A methionine on one of the target's helices lies at the heart of this site, offering a binder both a nonpolar side chain to lean on and a backbone to hydrogen-bond with. The target is a DNA-binding transcriptional regulator of the MarR family, from Pseudomonadota.

Target sequence: MGFLLRRAYQRHLGLFSSMMVEDLTAMQFATLAKLEEVGETSQNRLGRLTAMDVATVKGVVGRLQGRGMVEKRRVPEDRRMTVIGLTDTGRTVLQRAKTCAATACEETLAPLSPEERHDLMSLLQKIT

The starting design, an 87-residue minibinder: SNEELITKEQAERMMERASEQLAKAVKQGNGPPAQFYAMTLLLLSDVYEKIEKGKKVTYGDFIEEFLKQNPGQISKEELEEYLKANQ

Predicted structure:
Amino acid sequence: MGFLLRRAYQRHLGLFSSMMVEDLTAMQFATLAKLEEVGETSQNRLGRLTAMDVATVKGVVGRLQGRGMVEKRRVPEDRRMTVIGLTDTGRTVLQRAKTCAATACEETLAPLSPEERHDLMSLLQKIT
Amino acid sequence: SNEELITKEQAERMMERASEQLAKAVKQGNGPPAQFYAMTLLLLSDVYEKIEKGKKVTYGDFIEEFLKQNPGQISKEELEEYLKANQ
């Protein structure tokens, strides 16, 4: 079972990667999506919200900033506090990425009938 | 550097850290980070087994294999930074 779950995820990741805009990785996509969900937040809090270790969230944010998708801003009420937020470019890229992610999900499940997809989702929900 | 050998002790430490990071990510229900730590742990266990058999594995070997098996999970540079921080 563990082998099959790993292969299923790796198939999905391959489809996700092949369809994704701007060469976003799954980690980068998750970070942008979290920022949209919660708004501006500190890098440390973003790491906690995404469950990424300190080095990983720092690296992911740095690459997204270098690509103009996120920006750092000092909080006027606390000049020692820096928050990370989506840029307009980041919001636009994220919306396209969500469409690509949805398409990747459809393709991952393409070998399954609608009934089989429903059963798979029910069974996965029972064990998660 | 990527040309450096992974020591048995480094593999053990990285596996311990990846295991802890995986547990936190699973508890929080975050898919991409949980998968990253799970694949890292699985591939590190393969490295540990090779080292136990006397084989030499570099950080570059690990990175190449990880990216081959998990295209689009994380960037090469982010993976390099992760390994350096957790070795």

Nothing here is measured in a lab: every structure and every verdict comes from a computational prediction.

At the start, the binder's Pro33, Phe36 and Ile74 gather around that methionine, Met27, while the backbone of its loop residues Gly72 and Gln73 pairs with the target's Ala26 and Met27. Each variant is built on the best design so far and compared with it.

What happens with Pro32Trp, early in the binder's second helix?

Result: Predicted binding is about the same. Proline rests against the target's Ala26 and Ala30, and tryptophan extends this to Tyr9, His12, Leu13 and Phe16. Elsewhere, binder Ser75 and Glu77 lose touch with target Arg63, which may offset the added surface. Proline stays.

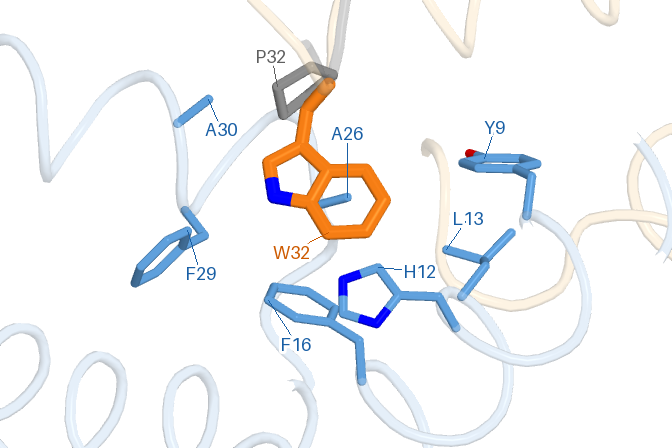
Pro32Trp, with the old side chain gray, the new one orange, and target residues including Tyr9, His12, Leu13 and Phe16 blue. Here and below, any dashes link polar atoms that lie close in one sampled model; the text goes by what most predictions agree on, which may be fewer bonds.

How does a branched side chain fare there, in Pro32Ile?

Result: Again, predicted binding hardly moves. Isoleucine keeps the contacts with both target alanines and adds Met27. The position seems to tolerate quite different nonpolar shapes without rewarding them, and the swap is not kept.

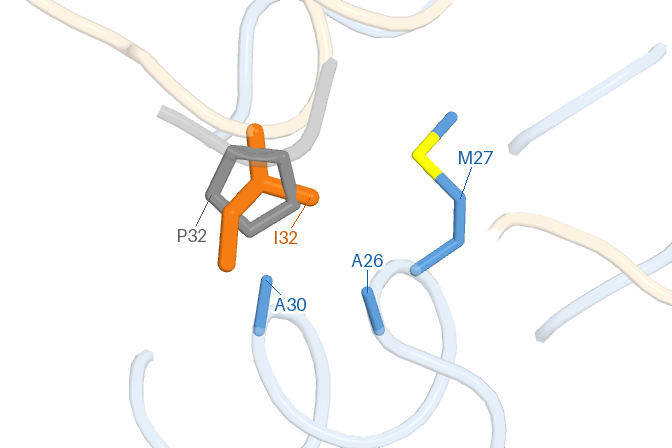
Pro32Ile beside the target's Ala26, Met27 and Ala30.

What does Ala85Thr do in the binder's fourth helix?

Result: Predicted binding is weaker. Alanine only grazes the target's Ala55, whereas threonine sits against it. That contact does not explain the loss, though threonine, which branches close to the backbone, may suit the helix less well. Alanine remains.

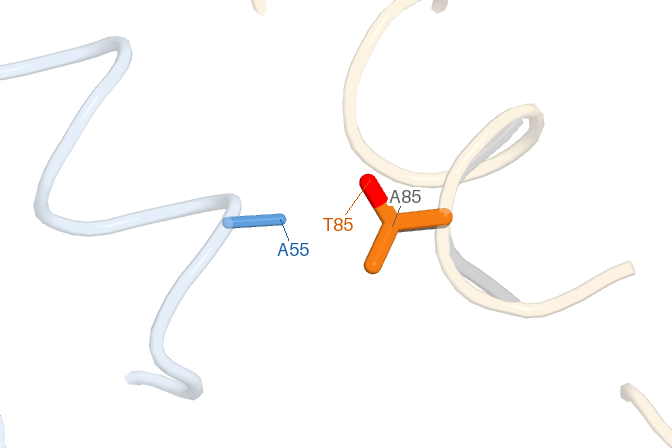
Ala85Thr next to the target's Ala55.

What about Gln73Tyr, in the binder loop that pairs with the target's backbone?

Result: Predicted binding is much weaker. Glutamine's hydrogen bond to target Tyr9 gives way to a ring lying against Tyr9, Leu13, Ala26 and Met27. Backbone pairing survives, but binder Pro32 loses target Ala26 and binder Pro33 loses Met27, so the ring may be crowding its neighbours. The swap is dropped.

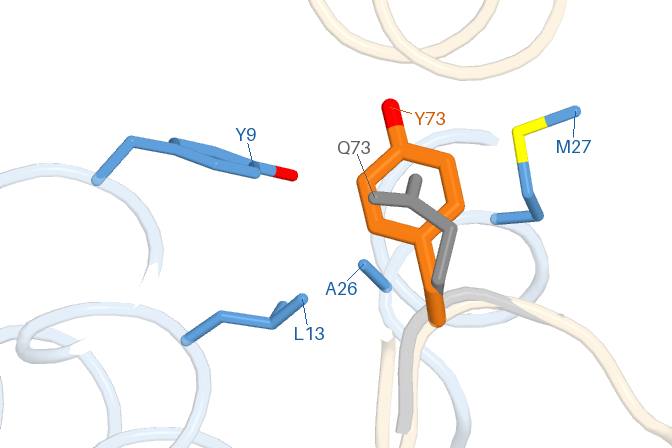
Gln73Tyr among the target's Tyr9, Leu13, Ala26 and Met27.

Suppose Asn30Gln and Glu81Asn are made together: what follows?

Result: There is little change in predicted binding. In the loop before the binder's second helix, glutamine touches target Thr50 and Ala51 just as asparagine does. Position 81, in the fourth helix, only skims target Ala55 and Gly59 either way. Neither swap is kept.

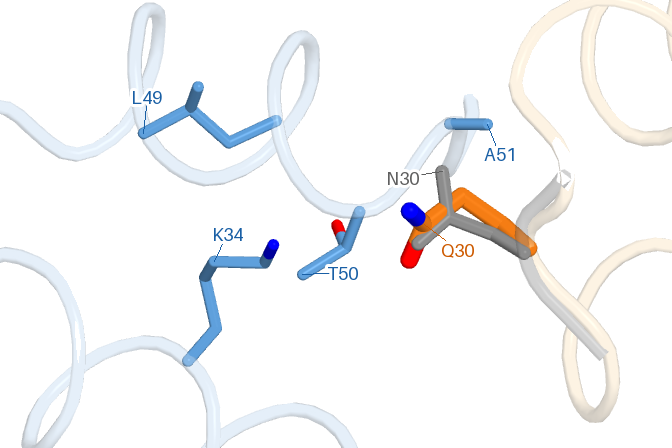
Asn30Gln near the target's Lys34, Leu49, Thr50 and Ala51.

What comes of pairing Pro32Thr with Gln73Leu?

Result: Predicted binding is stronger. Leucine gives up the hydrogen bond to target Tyr9 and settles against Leu13, and its backbone bonds with Ala26 as well as Met27. Threonine trades target Ala30 for Met27, and the salt bridge to target Arg63 passes from binder Glu77 to Glu81. A moderately sized nonpolar side chain may seat the loop better, but the swaps cannot be credited separately. Both enter the best design so far.

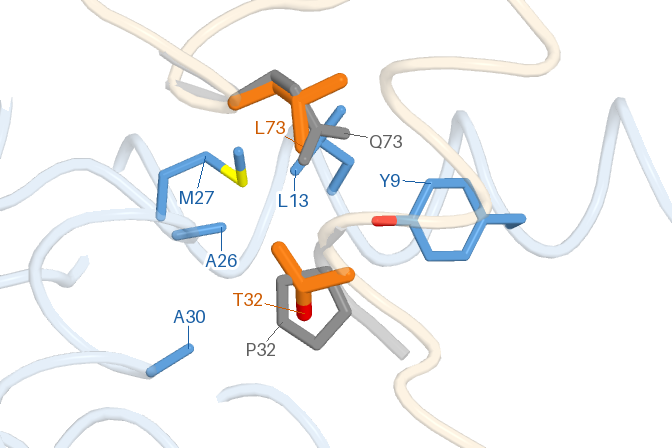
Gln73Leu and Pro32Thr with the target's Tyr9, Leu13, Ala26, Met27 and Ala30.

What if Gln35Gly removes a side chain from the second helix?

Result: The variant is predicted to bind more strongly. Glutamine presses on the target's Tyr9, which glycine scarcely reaches. Meanwhile binder Met39 gains contact with Tyr9, binder Thr32 with target Ala30, and binder Asn70 with target Leu13. Glycine usually destabilizes a helix, but here the freed space may let the surfaces fit more closely. Gly35 is carried forward.

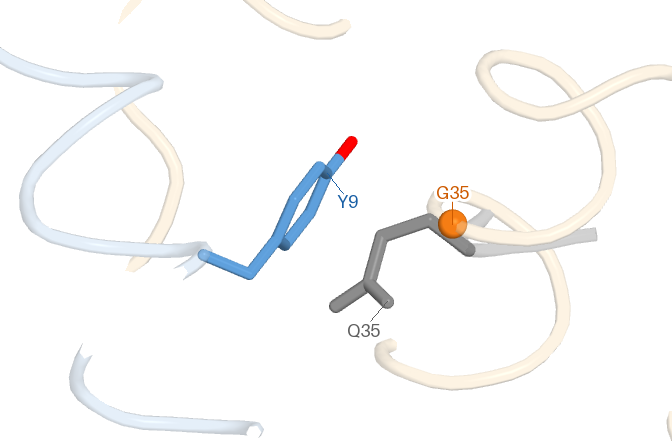
Gln35Gly beside the target's Tyr9.

How does the design respond to Leu73Glu with Glu81Gln?

Result: Predicted binding becomes far weaker. Glu73 hydrogen-bonds to target Tyr9 and still touches Leu13, but loses the backbone bond to Ala26. Gln81 loses the salt bridge to target Arg63. A charge beside nonpolar surface, the missing ion pair, or both could be responsible. The pair is discarded.

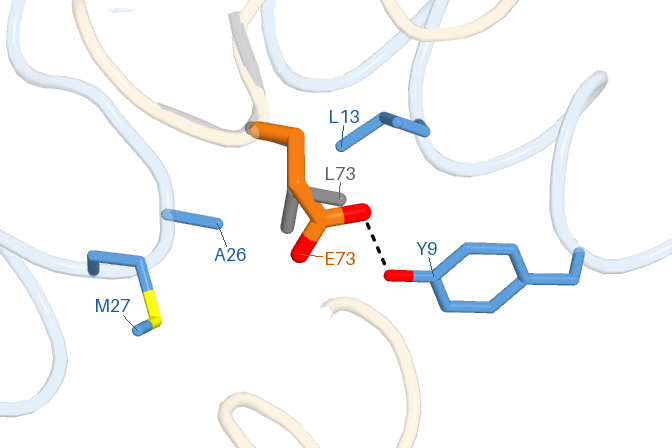
Leu73Glu with the target's Tyr9, Leu13, Ala26 and Met27.

And what of Tyr37Leu together with Glu81Lys?

Result: This variant has much weaker predicted binding. From the second helix, tyrosine hydrogen-bonds to the backbone and side chain of target Asp53, while leucine has no hydroxyl and makes no lasting contact. Lys81 also ends the salt bridge with target Arg63. Either loss is a plausible cause, and neither swap stays.

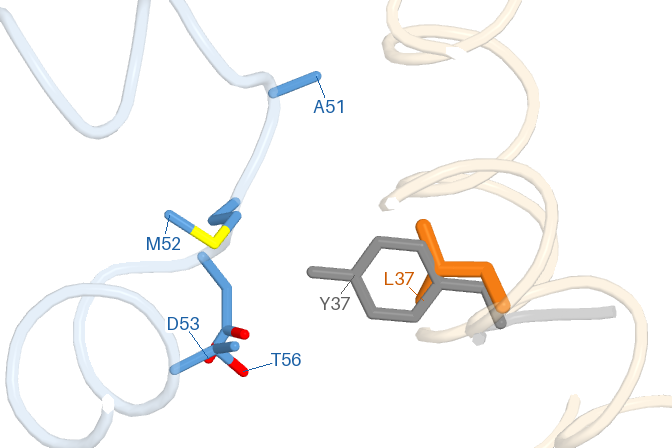
Tyr37Leu near the target's Ala51, Met52, Asp53 and Thr56.

What happens when Pro33Tyr and Gly35Phe add rings to the second helix?

Result: Binding is predicted to be far weaker. Tyr33 keeps proline's contacts with target Met27 and Met52, reaches Ala30 and Thr50, and hydrogen-bonds to Thr31. Phe35 lies against target Tyr9. Yet binder Asn30 comes away from target Thr50 and Ala51, suggesting that the added bulk shifts the neighbouring loop. Both swaps are set aside.

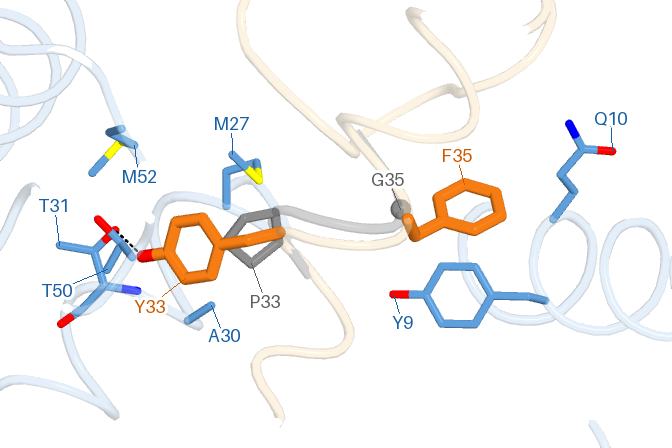
Pro33Tyr and Gly35Phe among target residues including Tyr9, Met27, Thr31 and Met52.

What does Leu73Phe do on its own?

Result: It makes predicted binding weaker. Phenylalanine keeps leucine's backbone bonds and its contact with target Leu13, and spreads onto Tyr9, Ala26 and Met27. As with tyrosine here, binder Pro33 loses Met27, so the ring may be too large for the space. Leucine stays.

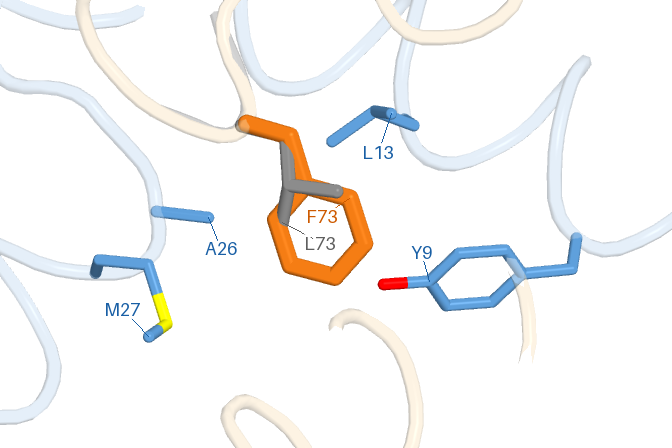
Leu73Phe against the target's Tyr9, Leu13, Ala26 and Met27.

Where does combining Asn30Glu with Leu43Ser lead?

Result: Predicted binding grows stronger. Position 30 exchanges a hydrogen bond to the backbone of target Leu49 for a salt bridge with Lys34, still touching Thr50 and Ala51. In the second helix, Ser43 brushes target Arg6, where leucine has no stable contact. Binder Asp46 also gains a salt bridge to Arg6, and binder Asn70 a hydrogen bond to target Gln10. Better charge pairing may explain the gain, though neither swap is tested alone. Both join the best design so far.

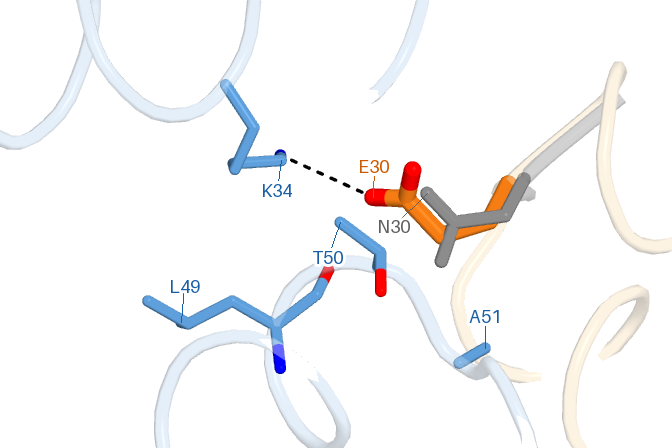
Asn30Glu with the target's Lys34, Leu49, Thr50 and Ala51.

What is the effect of Gln21Asn plus Met39Arg?

Result: Predicted binding is weaker by a wide margin. Position 21, in the first helix, remains at the fringe of target Asp53. Met39 lies against target Arg6 and Tyr9, and arginine keeps Tyr9 but brings a positive charge close to Arg6. Binder Leu42 and Asp46 both lose Arg6, which makes repulsion the likely, though unisolated, cause. The swaps are dropped.

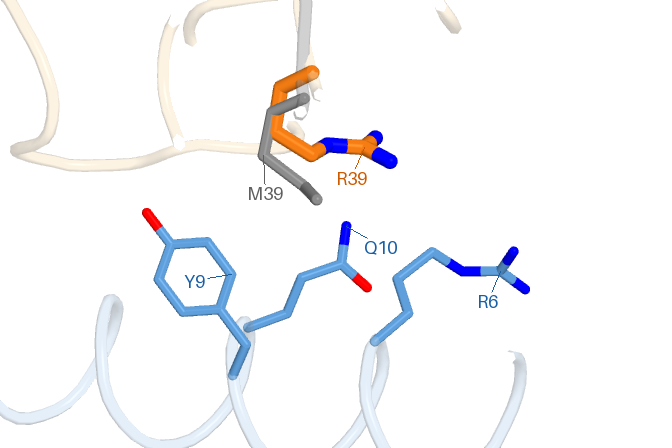
Met39Arg beside the target's Arg6, Tyr9 and Gln10.

What if Gln21Ala is the only swap?

Result: Predicted binding holds about steady. A faint contact with target Asp53 disappears, as does the contact between binder Pro33 and target Met27. Glutamine seems to contribute little here, which points further toward Arg39 as the previous variant's trouble. Gln21 is retained.

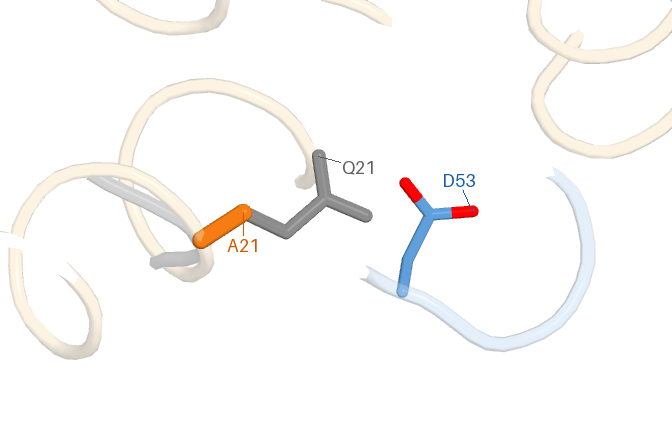
Gln21Ala near the target's Asp53.

How do Glu30Asp and Gly35Gln fare together?

Result: Much weaker binding is predicted. Aspartate has glutamate's charge but less reach, and it loses target Lys34 and Ala51, keeping only Thr50. Gln35 touches and hydrogen-bonds to target Tyr9, while binder Met39 loses Tyr9 and binder Leu42 and Asp46 lose target Arg6. This fits the earlier preference for glycine, though both swaps may contribute. Neither is adopted.

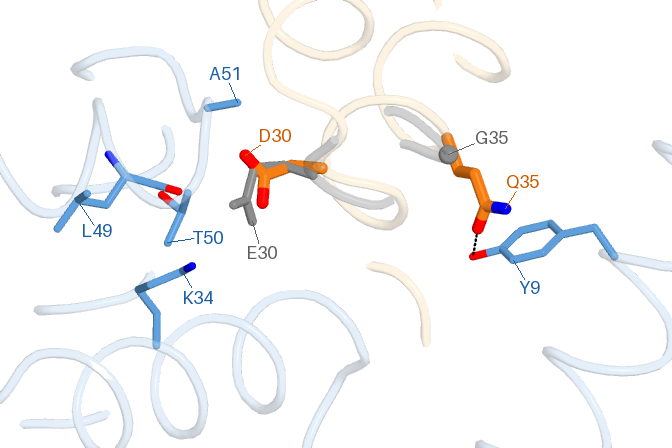
Glu30Asp and Gly35Gln with target residues including Tyr9, Lys34, Thr50 and Ala51.

What do Gln21Val and Leu42Phe bring?

Result: Predicted binding is essentially unchanged. Valine only brushes target Ala51 and Asp53, and phenylalanine, in the second helix, leans on target Arg6 as leucine does. Both positions appear permissive, and the best design so far stands.

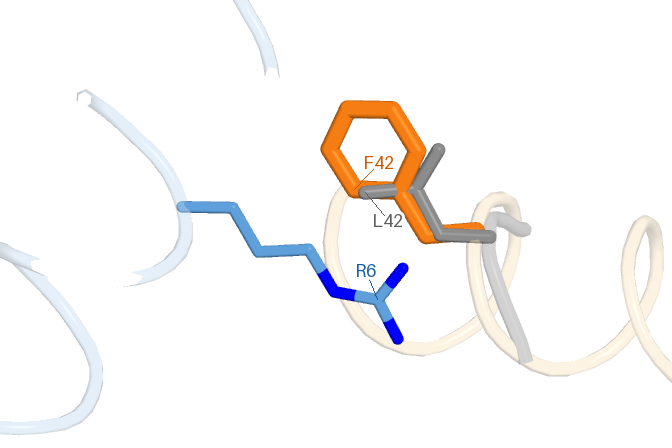
Leu42Phe beside the target's Arg6.

What does Leu73Tyr do in this background?

Result: Predicted binding comes out weaker. Tyrosine keeps the backbone pairing and the contact with target Leu13, adds packing against Tyr9, Ala26 and Met27, and hydrogen-bonds to Tyr9. However, binder Pro33 loses Met27, and binder Met39 and Leu42 lose target Arg6. The Pro33 contact also vanishes in neutral variants, so a broader misfit is the likelier explanation. Leucine is kept.

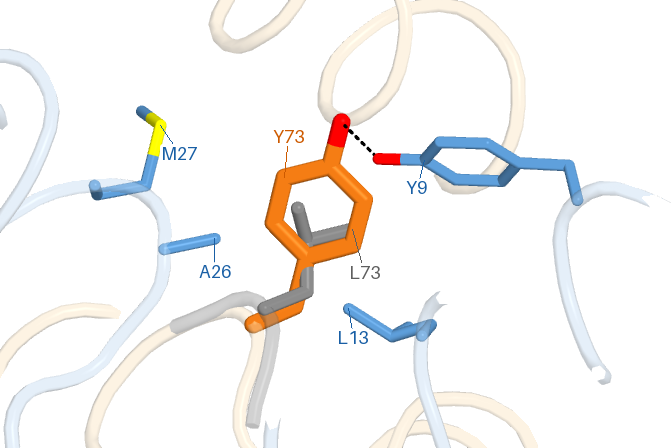
Leu73Tyr among the target's Tyr9, Leu13, Ala26 and Met27.

The best design overall carries Asn30Glu, Pro32Thr, Gln35Gly, Leu43Ser and Gln73Leu. Its predicted binding is much stronger than that of the starting design, and its interface is modelled with confidence.

Final sequence: SNEELITKEQAERMMERASEQLAKAVKQGEGTPAGFYAMTLLSLSDVYEKIEKGKKVTYGDFIEEFLKQNPGLISKEELEEYLKANQ

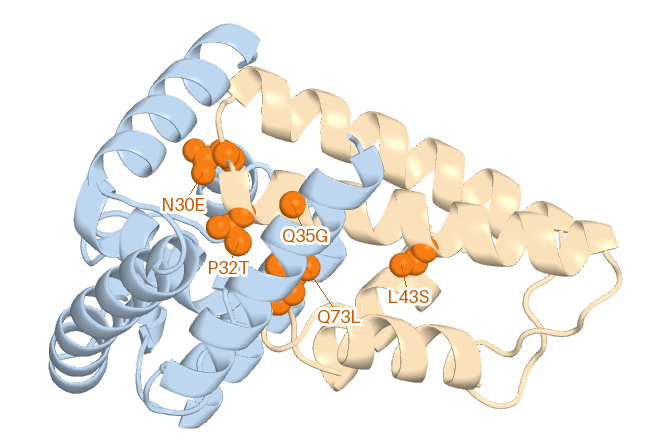
The whole final complex, with the target pale blue, the binder pale orange, and side chains that differ from the start as orange spheres.

So what does this target want from a binder? The predictions favor a nonpolar centre around target Met27, supplied by binder Pro33, Phe36 and Ile74, with the backbone of Gly72 and Leu73 bonded to target Ala26 and Met27. They favor leucine over aromatic rings at binder position 73 and glycine over glutamine at 35, while position 32 accepts varied shapes.

Around that centre, the favored design meets the target's positive charges with acids, Glu30 reaching Lys34 and Asp46 reaching Arg6, and lays uncharged Met39 and Leu42 along that arginine. It also keeps hydrogen bonds from binder Tyr37 to target Asp53 and from binder Glu78 to target Gln28, although Glu78 is never varied.

Paired swaps argue, less directly, against positive charge at binder position 39 or 81, negative charge at 73, a shorter acid at 30, rings at 33 and 35, and removing the tyrosine at 37. Throughout, the predictions favor side chains that leave room for their neighbours to fit over those that simply touch more of the target.